The target is the SUKH-3 immunity protein of a toxin-antitoxin system.

Target sequence: MTDDYSPETRRALDDAGWTPGRQVDITNLRHWLESSGFKVSEAAERFLPEFVGLVFNISGTGITCARTPFEFNPYLAEGEDDRFNEWGEEIGDILTPLGELENGLFFLGITGSGEVCLVETWVASFGAGKEALENLVRGVRPVVIRK

Starting binder: SLNFDEEVLLEAFENPFLVFLEYFEEIIEDLLEEVSLEDVLEEITEFFVEVFTRNFLRQMARNGEISADEVSDEDYEEIEEVLKEAVEEELEQL

Folding the sequences together gives this model.
């Protein structure tokens, strides 16, 4: 199914301003990422035009954890290029910033393989593609990749 | 020297701490198989305090309440010390 988001996740996407086929020009963002020392993967190039600029003001009980607010804005990772690049080397894949979770408590990133991850002093995956959006919106804790 | 509002800090950390515990649960469970509860609680406290202090200061800078250039190591330590005591107290409730 080409649009198989659950009703809850689709509602959150709609509320954030997402629409099917959303594509935002990321030319300035890409230049900023590269000039700031980040690596930009093909997966990031596909993800960011669809999702950058979206803010999810969600809360409440989730499936395995509380639903927490998050947003996709890689500019929020300014100054964190060492963190993302060092984790990329550790996990063996490019790691590009996407935004923040829980009002900036955790950074969000995406691997070259398309996994959306929490990026801190450990790395944990929410999954890839639509699954990642489902887990973020519906409150499923990420699976630890590396610590 | 940085002049921050302790009451704001103490009100702001609790919900993020609970979220942190939920996300850190797998690591906590693994640690408990290898070391004492006291060591795990110390590790949890150190991890959260580091992460939240950075977030708190970043939010203050974004809000224009401070300049990032004006934050000294002593300022970090002061915030971390206040937060550490609060987190330890919160852990005793759990």
């Amino acid at each position: 199914m080409t649009d198989d988001y659950s009703p809850e996740t689709r509602r959150a996407l709609d509320d954030a301003g997402w629409t099917p086929g959303r594509q935002v020009d990321i030319t300035n963002l890409r230049h900023w990422l590269e000039s700031s020392g980040f690596k930009v993967s093909e997966a990031a190039e596909r993800f960011l035009p669809e999702f950058v600029g979206l803010v999810f003001n969600i809360s409440g009980t989730g499936i395995t954890c509380a639903r927490t607010p998050f947003e996709f804005n890689p500019y929020l990772a300014e100054g964190e290029d060492d963190r993302f690049n060092e984790w990329g080397e550790e996990i063996g894949d490019i790691l590009t910033p996407l935004g923040e979770l829980e009002n900036g408590l955790f950074f969000l990133g995406i691997t070259g393989s398309g996994e959306v991850c929490l990026v801190e002093t450990w790395v944990a995956s929410f999954g890839a593609g639509k699954e990642a959006l489902e887990n973020l919106v519906r409150g499923v804790r990420p699976v630890v990749i590396r610590k | 020297s940085l002049n921050f509002d302790e009451e704001v800090l103490l009100e702001a950390f609790e919900n993020p701490f609970l979220v942190f515990l939920e996300y850190f649960e797998e690591i906590i469970e693994d640690l408990l198989e290898e070391v004492s509860l006291e060591d795990v609680l110390e590790e949890i406290t150190e991890f959260f305090v580091e992460v939240f202090t950075r977030n708190f200061l970043r939010q203050m800078a974004r809000n224009g309440e401070i300049s990032a250039d004006e934050v000294s190591d002593e300022d970090y330590e002061e915030i971390e010390e206040v937060l550490k005591e609060a987190v330890e107290e919160e852990l005793e409730q759990l």

Every structure and binding outcome here comes from prediction, and none has been measured.

Problem: Say we engineer Y23V and V51H into the binder. Gain, loss, or no real change in predicted binding?

Solution: A large loss. In the starting design, Tyr23 on the binder's first helix nestles among the target's Cys65, Leu101, Phe106, Leu118, Phe126 and Pro142, while Val51 on the second helix meets target Leu105. The variant cannot be placed reliably on the target. Valine may be too short for that hydrophobic pocket, or histidine too bulky and polar at position 51. The starting design remains the running best.

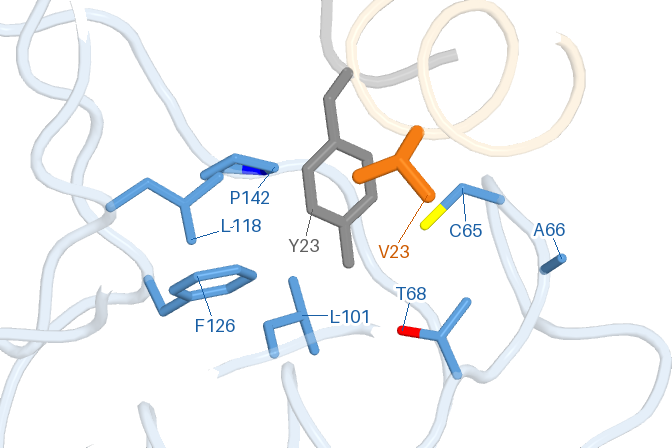
Y23V, with the old side chain in gray, the new one in orange, and target residues including Leu101, Leu118 and Phe126 in blue. Here and below, any dashes link polar atoms that lie close in one sampled model; the text goes by what most predictions agree on, which may be fewer bonds.

Problem: How would you characterise the binding outcome of N15S with R54K?

Solution: Predicted binding is essentially unchanged, so neither is kept. Binder position 15, on the first helix, only grazes target Glu102 with either side chain. On the second helix, lysine loses Arg54's salt bridge to target Glu120 and stays near the target's positive Arg83, suggesting that this bridge is dispensable.

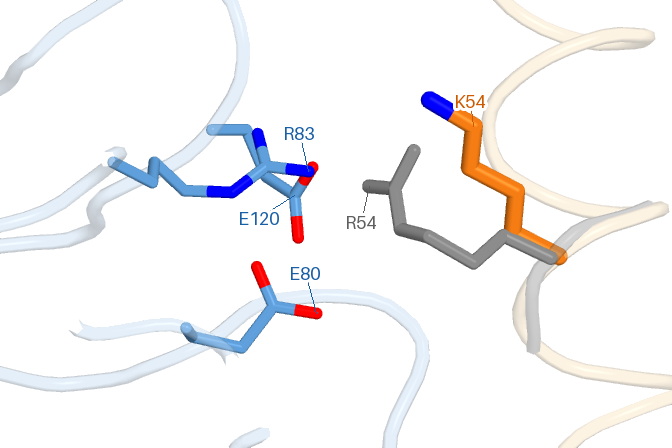
R54K beside target Glu80, Arg83 and Glu120.

Problem: What do you predict E22K does to complex formation?

Solution: Complex formation is predicted to be disfavoured. The binder's Glu22, on the first helix, rests against target Cys65 and hydrogen-bonds to target Ala66 and Arg141. Lysine only skims this patch, and the binder's Tyr23, Glu26 and Asp30 lose contacts too. A positive charge near target Arg141 may unsettle the helix.

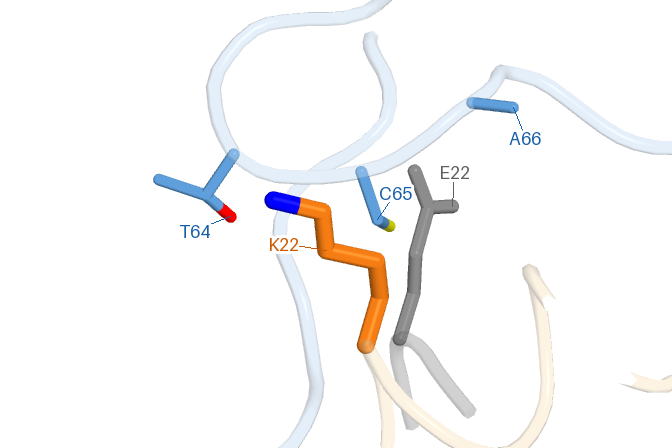
E22K with target Thr64, Cys65 and Ala66.

Problem: Is binding preserved in the variant carrying P16K and N55D?

Solution: Preserved and improved, according to the prediction. On the binder's first helix, Pro16 hardly reaches the target, whereas Lys16 lies against target Leu105 and hydrogen-bonds to the backbone of target Asn103. On the second, Asp55 gives up Asn55's hydrogen bonds but still touches target Gly104 and Leu105. The lysine's reach may outweigh that loss, though neither mutation is tested alone. Both enter the running best.

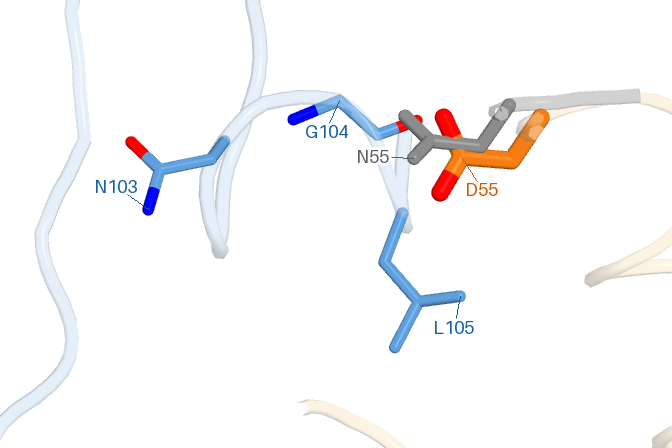
N55D next to target Asn103, Gly104 and Leu105.

Problem: The claim is that the R58Y variant binds better than the running best. Agree or disagree?

Solution: Disagree; it is predicted to bind far worse. Arg58, on the binder's second helix, forms a salt bridge with target Glu80 and leans on target Phe107. With tyrosine, no dependable binding arrangement emerges. A rigid, neutral ring probably cannot replace a flexible, positive side chain beside this acidic patch.

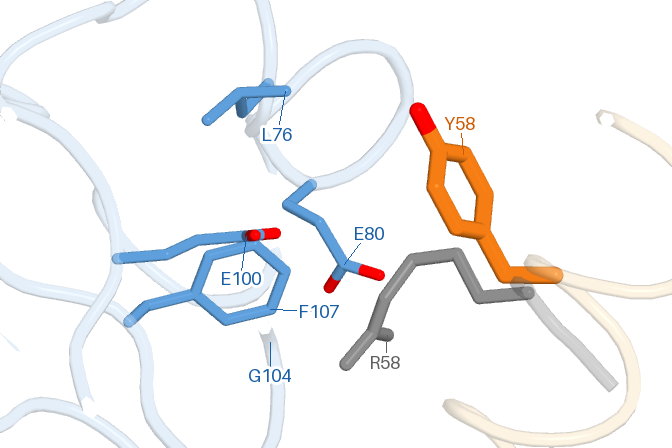
R58Y laid onto the earlier design's pose, near target Glu80, Glu100 and Phe107.

Problem: Suppose we introduce K16R. Gain, loss, or no real change?

Solution: A large predicted loss, although the charge is conserved. Arginine trades the hydrogen bond to target Asn103 for a backbone hydrogen bond and a salt bridge with target Glu102. Meanwhile, binder Phe20 loses target Trp122, binder Glu22 loses target Arg141, and binder Arg58 switches from target Glu80 to Glu100. The attractive local contacts seem to cost the wider fit.

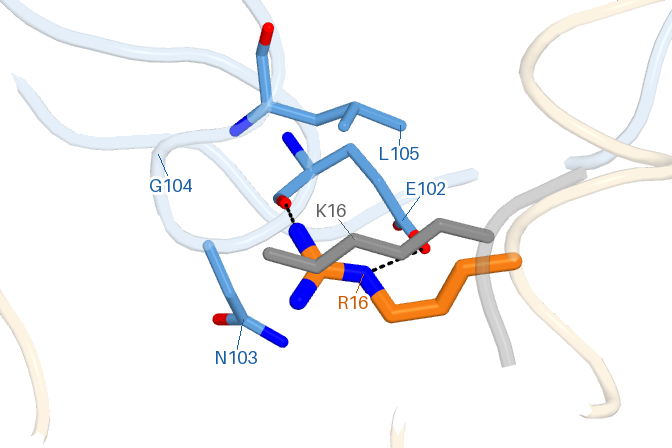
K16R alongside target Glu102, Asn103 and Leu105.

Problem: What binding outcome do you expect from E26L with F47L?

Solution: Severely impaired binding is predicted. On the binder's first helix, Leu26 touches target Arg141, Pro142 and Val144 but cannot reproduce Glu26's hydrogen bond to the Val144 backbone. On the second, Leu47 meets target Thr121 as Phe47 does. Binder Phe20, Glu22 and Tyr23 also shed contacts. The missing hydrogen bond may matter, but either mutation could be responsible.

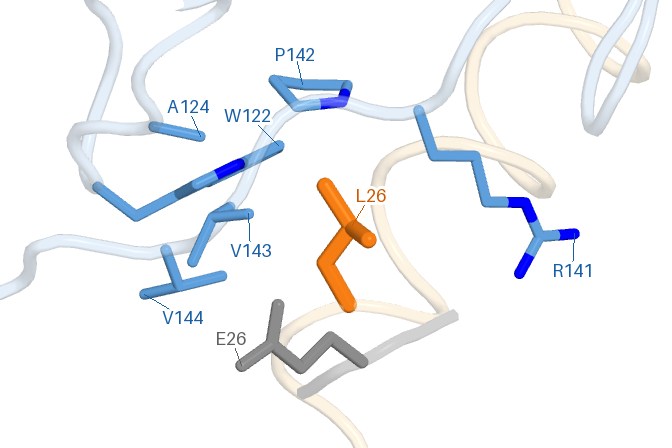
E26L among target Arg141, Pro142 and Val144.

Problem: Can you predict the effect of V51A on complex formation?

Solution: Complex formation is predicted to be favoured, and V51A joins the running best. The binder's Val51 presses against target Leu105 and Glu120, while alanine only brushes them. Less contact does not by itself explain a gain, though a smaller side chain may let the second helix settle more comfortably.

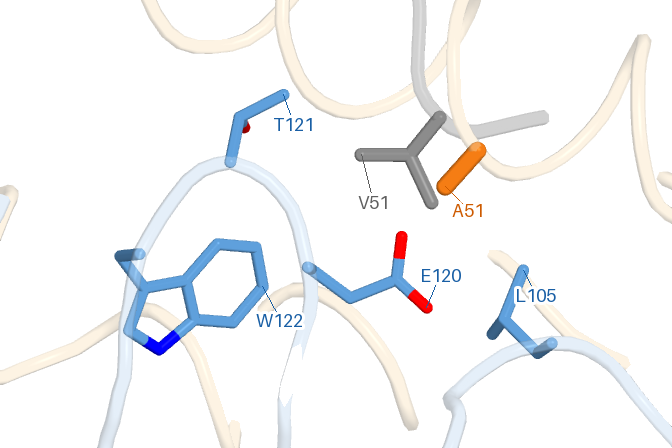
V51A facing target Leu105, Glu120, Thr121 and Trp122.

Problem: Is binding preserved with F47R and E50I?

Solution: Preserved and improved in the model, so both are carried forward. On the binder's second helix, Phe47 lies against target Thr121 and Trp122, whereas Arg47 hydrogen-bonds to that threonine's side chain and backbone. Binder Ile50 keeps Glu50's contact with the threonine, and binder Ala51 now sits against target Glu120. Satisfying the loop's polar groups may help, but the credit belongs to the pair.

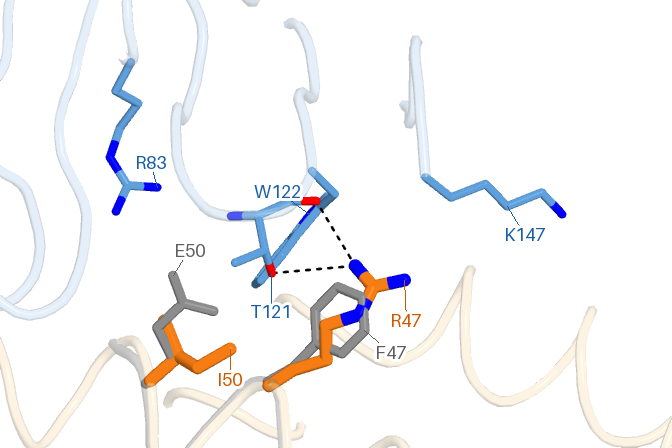
F47R and E50I with target Arg83, Thr121, Trp122 and Lys147.

Problem: The claim is that K16Y with R47H beats the running best. Agree or disagree?

Solution: Disagree; predicted binding is far worse. The binder's Tyr16 still touches the target loop but lacks lysine's hydrogen bond to the backbone of target Asn103. Binder His47 bonds to the side chain of target Thr121 but no longer to its backbone. Both sites lose a backbone hydrogen bond, a plausible cost that cannot be divided between them.

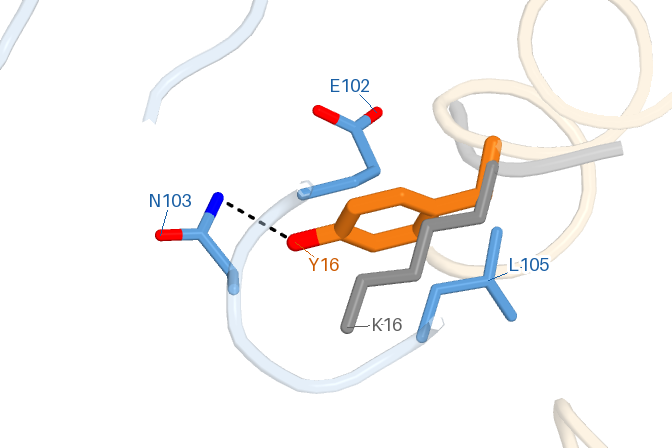
K16Y beside target Glu102, Asn103 and Leu105.

Problem: Say we build in V19I and Y23M. Gain, loss, or no real change?

Solution: No real change is predicted, and the running best stands. On the binder's first helix, Ile19 meets target Glu102 just as valine does. Binder Met23 loses tyrosine's hydrogen bond to target Thr68 and some packing, yet still reaches target Cys65, Phe106, Leu118 and Pro142. A long hydrophobic side chain apparently fills enough of the pocket.

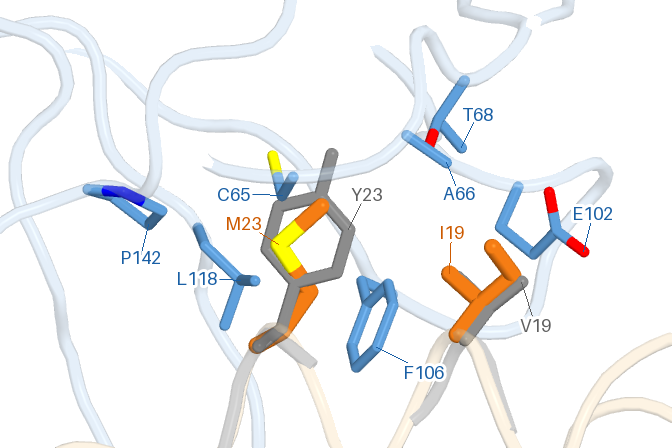
Y23M and V19I amid target Thr68, Glu102, Phe106 and Leu118.

Problem: How would you characterise binding after E25P and E26D?

Solution: Impaired, by prediction. On the binder's first helix, Pro25 exchanges Glu25's salt bridge to target Arg141 for contacts with target Trp122, Val144 and Lys147. The shorter Asp26 next to it loses the backbone hydrogen bond to target Val144 and finds no lasting partner. Proline may also distort the helix, so both mutations are suspects.

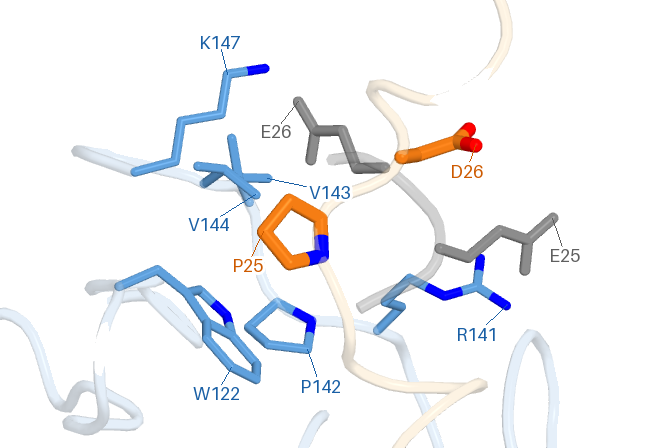
E26D and E25P near target Trp122, Arg141, Val144 and Lys147.

Problem: What do you predict for complex formation with E22R and F52V?

Solution: It is predicted to be strongly disfavoured. The binder's Arg22 leaves target Cys65, Ala66 and Arg141 to pair with target Glu102. On the binder's second helix, Val52 loses Phe52's contact with target Leu105, and binder Lys16 also lets go of target Asn103. This echoes E22K, although the smaller residue at position 52 could contribute.

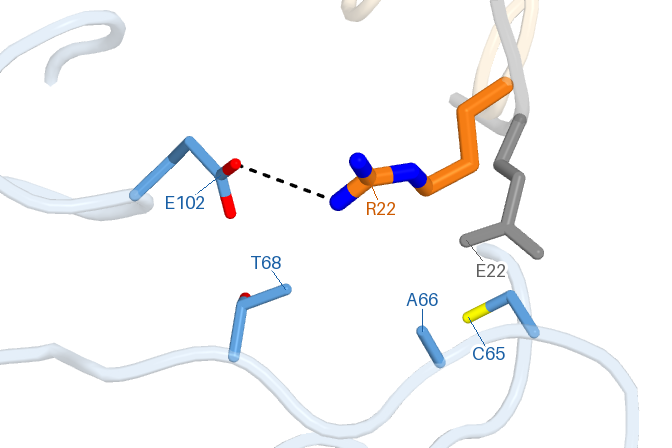
E22R with target Cys65, Ala66, Thr68 and Glu102.

Problem: Is binding preserved in the R54G variant?

Solution: Yes, predicted binding is essentially preserved, though the mutation is not kept. Glycine gives up binder Arg54's salt bridge to target Glu120 and its contacts with target Leu105 and Phe107. Binder Asp55 picks up a hydrogen bond to the Leu105 backbone, which may compensate. A residue with many contacts is not necessarily essential.

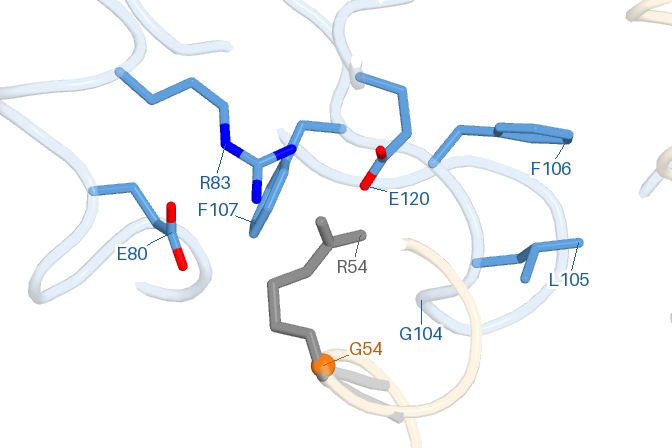
R54G surrounded by target Arg83, Leu105, Phe107 and Glu120.

Problem: The claim is that V19I alone improves on the running best. Agree or disagree?

Solution: Disagree; modelled binding is about equal, so the binder keeps Val19. Either side chain rests against target Glu102, and isoleucine's extra carbon finds no new partner.

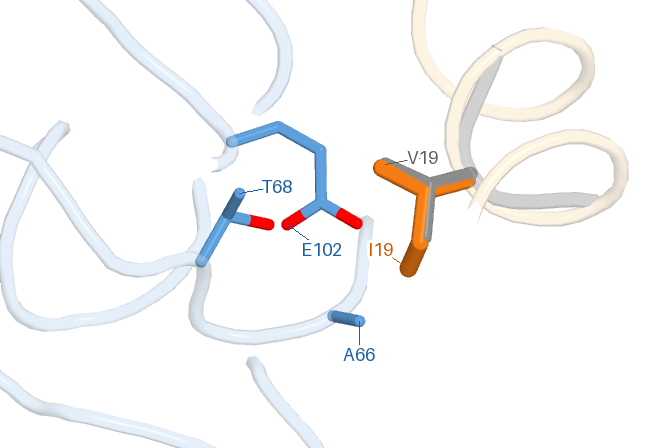
V19I near target Ala66, Thr68 and Glu102.

Problem: Suppose we combine Y23M with I27V. Gain, loss, or no real change?

Solution: No real change in computed binding, and neither is adopted. Binder Met23 again retains much of the pocket contact. A turn along the helix, Val27 touches target Trp122, Val144 and Lys147 just as Ile27 does, so a slightly smaller hydrophobic residue seems adequate.

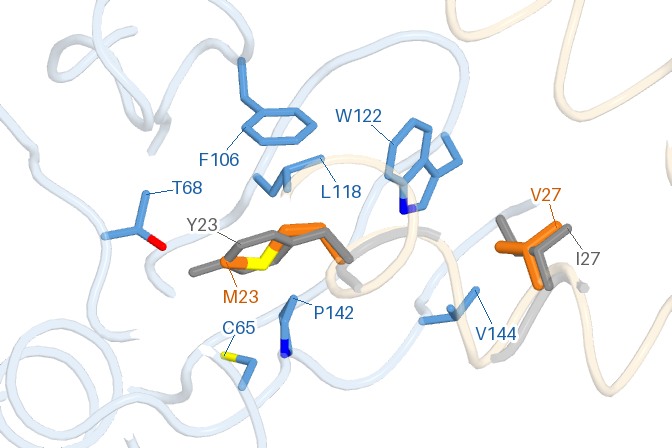
Y23M and I27V against target Phe106, Leu118, Trp122 and Val144.

Problem: What is the binding outcome of Y23M by itself?

Solution: Predicted binding is about unchanged, and the binder's Tyr23 stays. Methionine holds on to target Phe106, Leu118 and Pro142 while giving up tyrosine's other contacts. These target residues are reached in every Met23 design, suggesting that they are the core of the pocket.

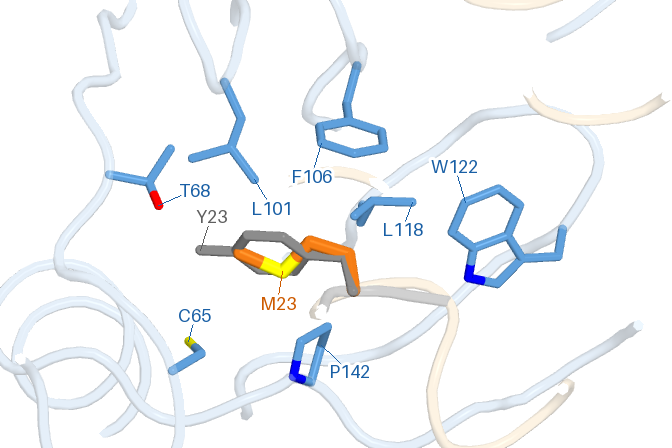
Y23M among target Phe106, Leu118 and Pro142.

Problem: How do you expect E22Q with E33K to affect complex formation?

Solution: The pair is predicted to leave it essentially unaffected and is not kept. Binder Gln22 retains glutamate's contacts and adds a hydrogen bond to target Thr68. Position 33, further along the first helix, stays off the target with either residue. Shape and hydrogen bonding therefore appear to matter more than negative charge at position 22.

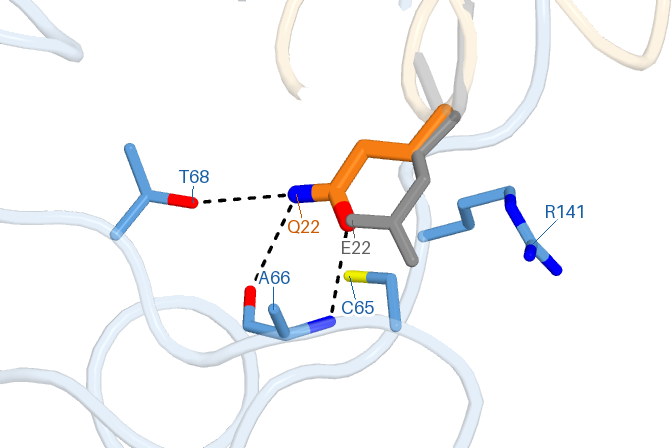
E22Q beside target Cys65, Ala66, Thr68 and Arg141.

The best design overall carries P16K, F47R, E50I, V51A and N55D. It is predicted to bind far better than the start, with a confidently modelled interface.

Final binder: SLNFDEEVLLEAFENKFLVFLEYFEEIIEDLLEEVSLEDVLEEITERFVIAFTRDFLRQMARNGEISADEVSDEDYEEIEEVLKEAVEEELEQL

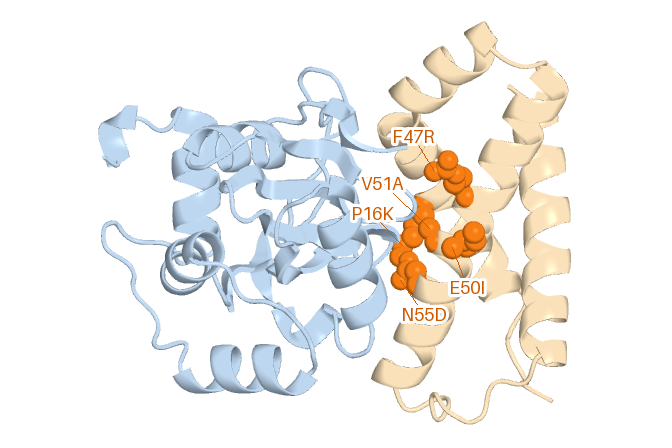
The whole final complex, with the target in pale blue, the binder in pale orange, and side chains that differ from the start as orange spheres.

So what does this target want? On the binder's first helix, the predictions favour a hydrophobic face: tyrosine or methionine at position 23 for the pocket around target Phe106, Leu118 and Pro142, with binder Phe20, Phe24 and Ile27 covering target Trp122. Around that face, they favour lysine at 16 for the backbone of target Asn103, glutamate or glutamine at 22 for the backbone of target Ala66, and glutamates at 25 and 26 for target Arg141 and Val144.

On the binder's second helix, the predictions favour a small alanine at 51 and arginine at 58 facing the target's acidic patch. The binder's Arg47 and Ile50 suit target Thr121, and its Phe52 and Asp55 sit against target Leu105, though these positions are only tested in paired mutations. Binder position 54 is forgiving, as is 19 to a conservative swap.

The clearest things to avoid in the binder are a positive charge at 22, arginine at 16 and tyrosine at 58. Paired mutations also cast suspicion on valine at 23 or 52, histidine at 47 or 51, tyrosine at 16, proline at 25, and any replacement at 26 that gives up its hydrogen bond to the target's backbone.